Client: Which surface of the target does this minibinder cover?

Consultant: A mostly helical face of a CsbD family protein from Pseudomonadota, where hydrophobic side chains lie among positively charged ones. All the structures and binding outcomes we discuss are computed predictions, not measurements.

Client: Here is the target: MNADELKGKWQQLVGKLREQWSKLTDDDWQQVKGNKDQLVGKIKERYGVEKEEVEKQLRDFFNKNKDDHQ

And the 76-residue starting binder: SKSRDELLAEAKKYVAEARAYYEIVVEKSPEAREVAENILFIINVLEDDLPKVGEELVAAFRNYRNDLKELAEAAQ

What does Ala60Val do?

Consultant: Predicted affinity is essentially unchanged. On the binder's third helix, either side chain rests against target Lys66. A few contacts elsewhere disappear, and the starting design remains the current lead.

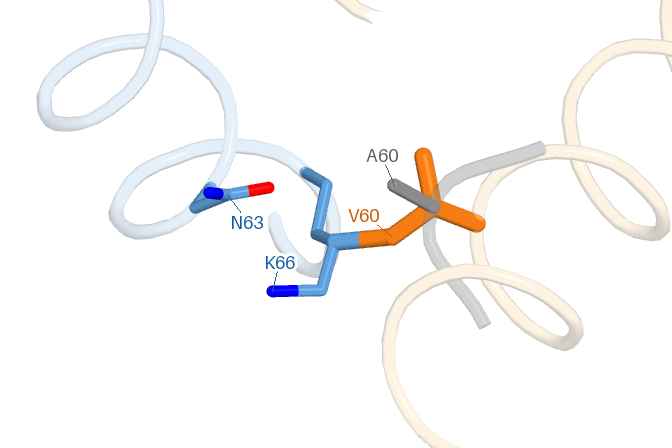
Ala60Val near target Asn63 and Lys66, with the old side chain gray, the new one orange and target residues blue. Throughout, dashed lines are the polar contacts of just the one model drawn; only those that persist from model to model count as bonds in the text.

Client: And Phe41His, on the second helix?

Consultant: That candidate is a poorer predicted binder. Phenylalanine lies against target Gly34, Asn35, Lys36 and Leu39, where a loop meets a helix. The histidine version has no reliable modelled placement, so I can only infer that a polar ring suits this patch less well.

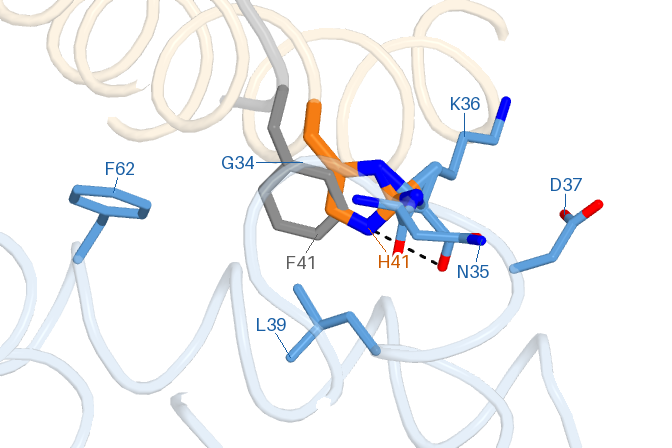
Phe41His with target Gly34, Asn35, Lys36 and Leu39.

Client: What about Val45Glu?

Consultant: Predicted affinity decreases. Valine, a turn further along, touches target Lys36 and Phe62. Glutamate's placement is uncertain, but burying a charge beside that aromatic ring may cost more than the nearby lysine repays.

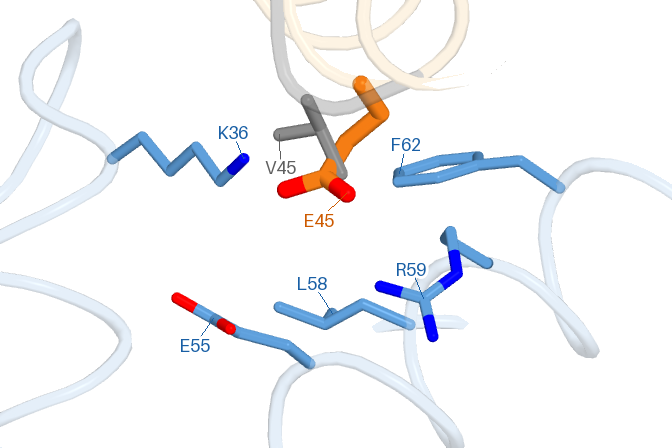
Val45Glu among target Lys36, Glu55, Arg59 and Phe62.

Client: And Val45Trp?

Consultant: It is predicted to weaken binding too, and yields no trustworthy bound structure. Tryptophan is hydrophobic, but probably too bulky for valine's space between target Lys36 and Phe62.

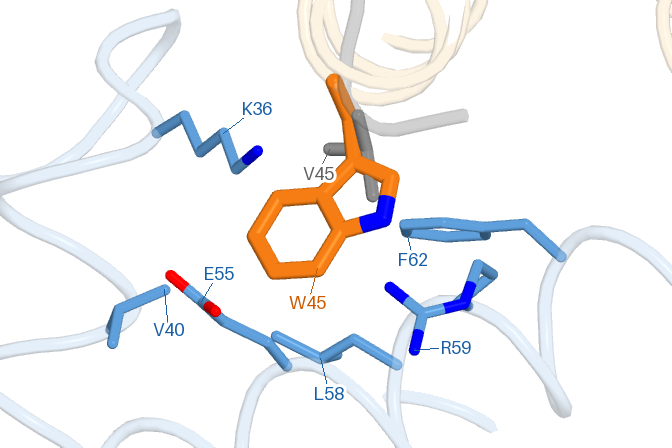
Val45Trp with target Lys36, Leu58, Arg59 and Phe62.

Client: How does Tyr64Leu fare?

Consultant: This candidate is predicted to bind more weakly. From the third helix, tyrosine contacts target Trp10 and Lys66 and hydrogen-bonds to the backbone of target Phe62. Leucine's contacts are uncertain, though losing both ring and hydroxyl is a plausible cause.

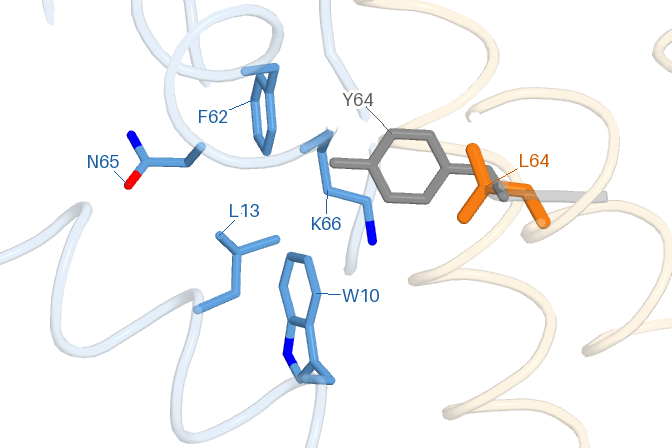
Tyr64Leu beside target Trp10, Phe62 and Lys66.

Client: What happens with Phe41Leu?

Consultant: Predicted affinity increases, and this becomes the current lead. Leucine keeps target Gly34, Lys36 and Leu39, gives up Asn35, and reaches the hydrophobic Val32 and Phe62. A branched aliphatic side chain may settle here better than a flat ring. Elsewhere, binder Asn38 meets target Val14 and binder Asn44 hydrogen-bonds to the target's Gly34 backbone, although binder Glu34 loses its salt bridge to target Lys33.

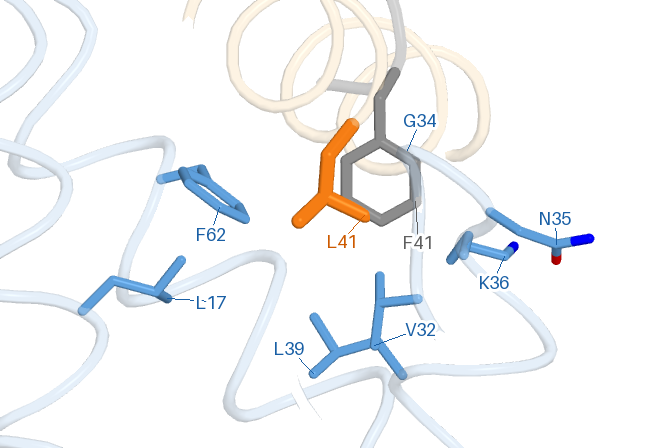
Phe41Leu among target Val32, Gly34, Lys36, Leu39 and Phe62.

Client: On that background, what does Val45Ile do?

Consultant: It makes a poorer predicted binder. Both side chains touch target Lys36, Leu58, Arg59 and Phe62, so those contacts don't explain it. The extra methyl group may crowd the site, and binder Asp48 now sits near the similarly charged target Glu55.

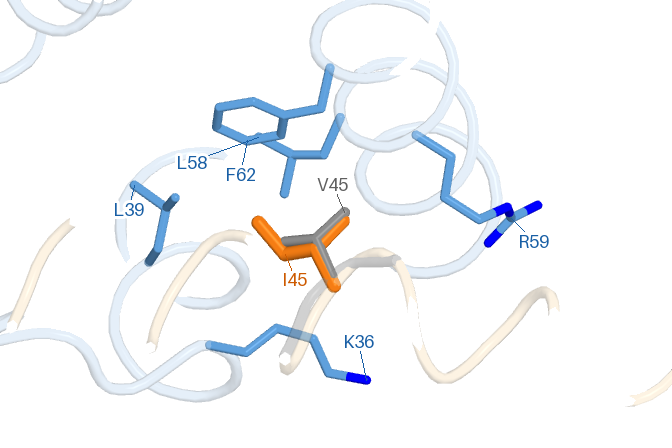
Val45Ile with target Lys36, Leu58, Arg59 and Phe62.

Client: And Leu41Tyr?

Consultant: Predicted affinity decreases sharply. Leucine nestles among target Val32, Leu39 and Phe62, whereas tyrosine cannot be placed with confidence. Together with histidine and phenylalanine, this suggests that the site disfavors rings, especially polar ones. Leu41 stays.

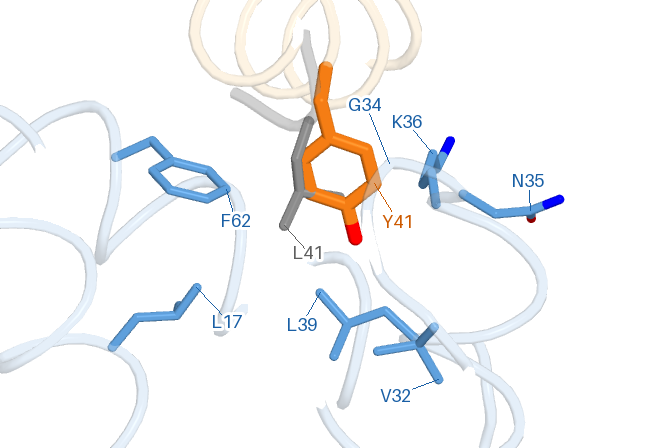
Leu41Tyr near target Val32, Gly34, Leu39 and Phe62.

Client: What about Ala32Leu?

Consultant: This candidate is predicted to bind more tightly and takes over as the current lead. Alanine, on the second helix, only grazes target Lys7, while leucine lies properly against it. Lysine has a long hydrocarbon stem beneath its charge, which probably offers leucine some nonpolar surface to cover.

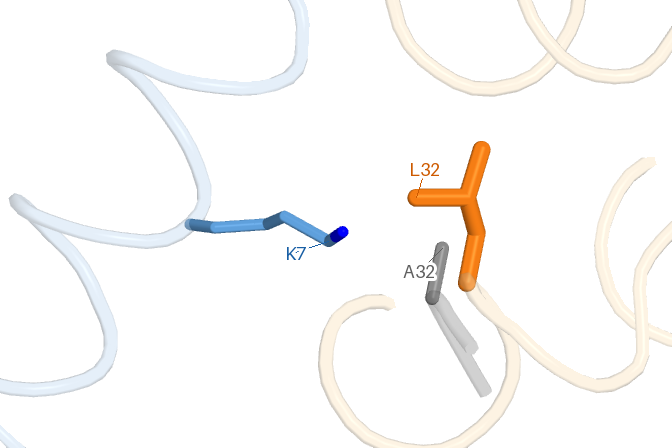
Ala32Leu beside target Lys7.

Client: How does Ile42Ala do?

Consultant: It gives a much better predicted binder, so Ala42 joins Leu32 and Leu41 in the current lead. Isoleucine on the second helix contacts target Trp10, Leu13 and Phe62; alanine keeps both aromatic partners and drops Leu13. No new contact explains the gain. My inference is that isoleucine overfills this spot, and a lone methyl group lets the helix sit more comfortably against the rings.

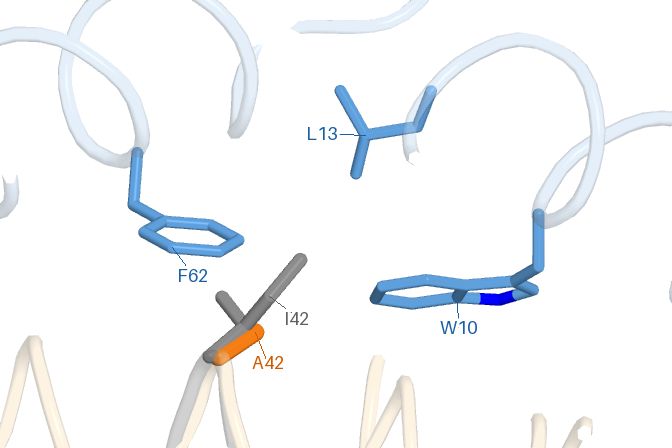
Ile42Ala with target Trp10, Leu13 and Phe62.

Client: And Asn63Met, on the binder's third helix?

Consultant: The substitution is predicted to weaken binding. Asparagine hydrogen-bonds to target Gln70, while methionine leans on target Lys66 and His69 instead. The hydrogen bond from binder Asp49 to the target's own Asn63 also goes. The new packing apparently fails to make up for those polar contacts.

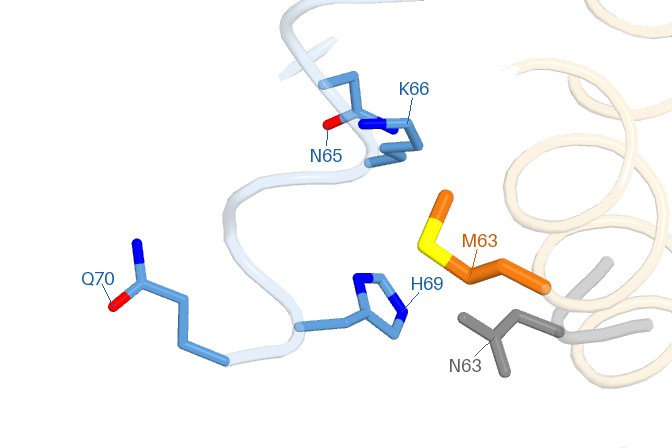
Asn63Met near target Lys66, His69 and Gln70.

Client: What does Leu46Ile do?

Consultant: Predicted affinity decreases. Leucine reaches from the second helix to target Phe62 and Asn63, but isoleucine retains only Phe62, and binder Asp48 no longer packs against target Arg59. Branching closer to the backbone may put the same bulk in a less useful place.

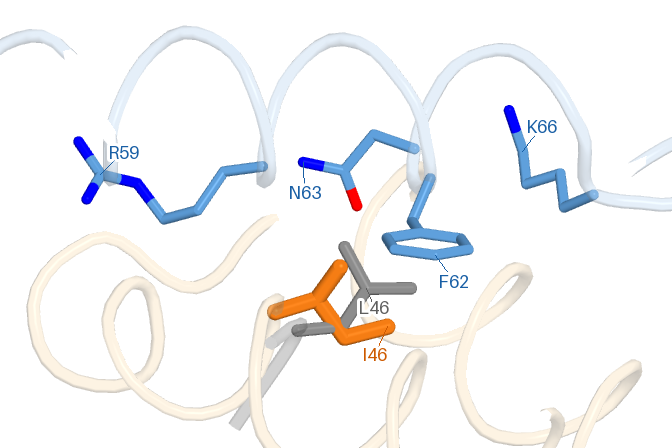
Leu46Ile with target Arg59, Phe62 and Asn63.

Client: How about Glu37Tyr?

Consultant: Predicted binding stays about level, so the current lead keeps glutamate. Either side chain on the second helix touches Lys33 in the target's loop. The ring finds no additional partner, and binder Leu41 loses touch with target Val32.

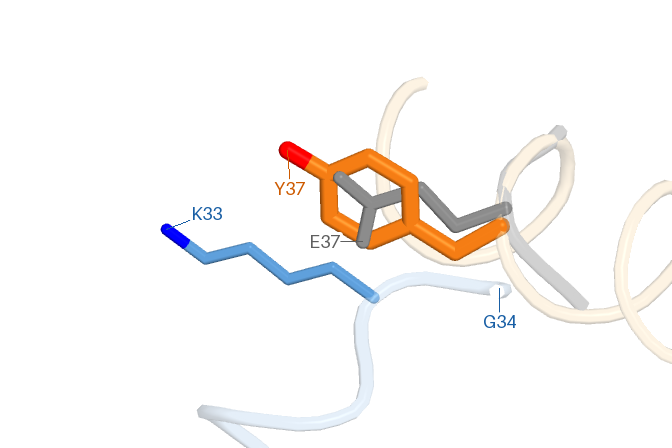
Glu37Tyr beside target Lys33 and Gly34.

Client: And Ile39Trp?

Consultant: That candidate is predicted to bind far more weakly. Isoleucine on the second helix rests against target Trp10. Tryptophan keeps that contact and adds target Lys9 and His69, but binder Leu32, Asn38 and Leu41 part from target Lys7, Val14 and Val32, respectively. Despite some gains elsewhere, the large ring may lever the helix out of position.

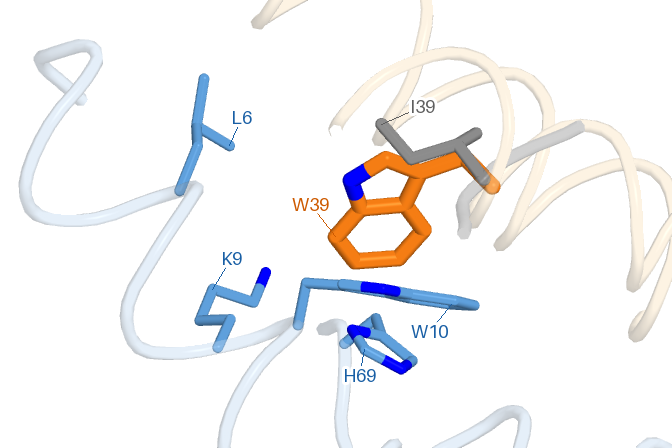
Ile39Trp among target Leu6, Lys9, Trp10 and His69.

Client: What happens with Leu46Arg?

Consultant: Predicted affinity hardly moves, and leucine stays. Arginine still touches target Phe62 and Asn63 and adds a hydrogen bond to the latter, while binder Asp49 loses its own bond to that residue. Unlike isoleucine, arginine spans both of leucine's partners, which may be why it is tolerated.

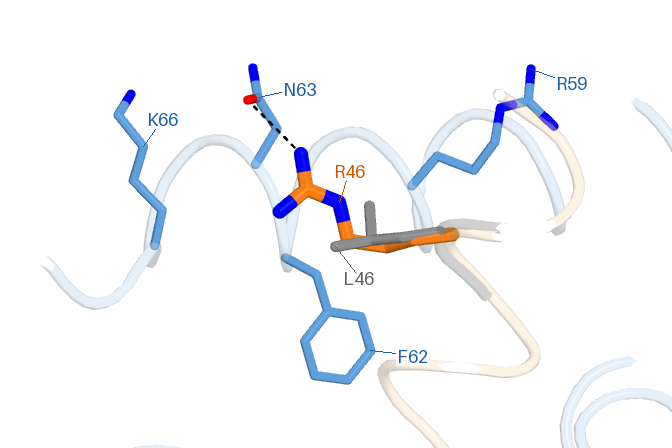
Leu46Arg with target Arg59, Phe62, Asn63 and Lys66.

Client: And Ile39Leu?

Consultant: It is a much poorer predicted binder. Leucine loses isoleucine's contact with target Trp10 and merely brushes target Leu13. Binder Ala42 also separates from Trp10. As these isomers are equally large, shape seems to matter here, consistent with the tryptophan result.

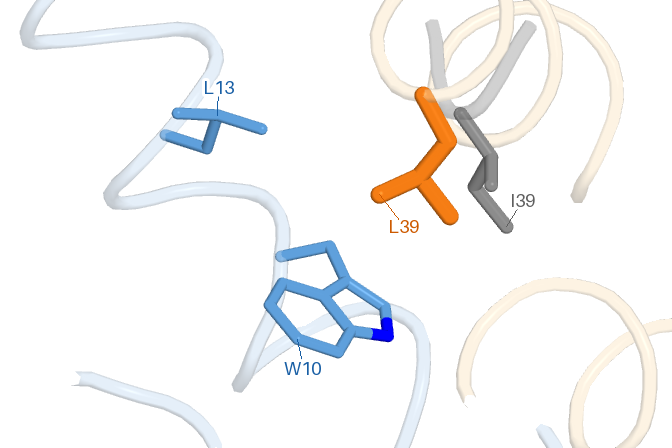
Ile39Leu beside target Trp10 and Leu13.

Client: Which candidate ranks highest overall?

Consultant: Ala32Leu/Phe41Leu/Ile42Ala, which has a confidently modelled interface and is predicted to bind far more tightly than the start. Its sequence is: SKSRDELLAEAKKYVAEARAYYEIVVEKSPELREVAENILLAINVLEDDLPKVGEELVAAFRNYRNDLKELAEAAQ

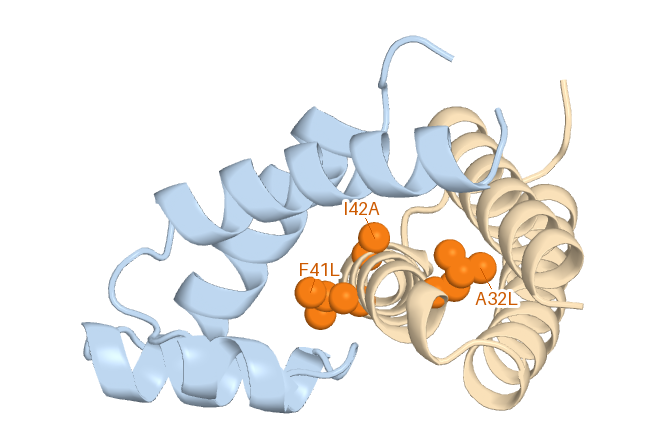
The whole final complex, with the target pale blue, the binder pale orange and the Ala32Leu/Phe41Leu/Ile42Ala side chains as orange spheres.

Client: So what does this target want from a binder?

Consultant: The predictions favor a second helix with closely fitted nonpolar side chains: leucine at 32 against target Lys7, isoleucine at 39 on Trp10, leucine at 41 among Val32, Leu39 and Phe62, a small alanine at 42 against Trp10 and Phe62, and valine at 45 by Lys36 and Phe62. Binder position 46 accepts leucine or arginine, both reaching target Phe62 and Asn63.

On the third helix, they favor keeping Tyr64 against target Trp10 and Asn63 bonded to target Gln70. Binder Asp48, Asp49, Glu56 and Asp67 form modelled salt bridges with target Lys36, Arg59, Lys66 and Lys9, respectively, though no substitution tests them.

Within the binder, the predictions argue against rings at 41, isoleucine at 42 or 46, and extra bulk or negative charge at 45. At 39, they disfavor tryptophan and even the seemingly conservative leucine.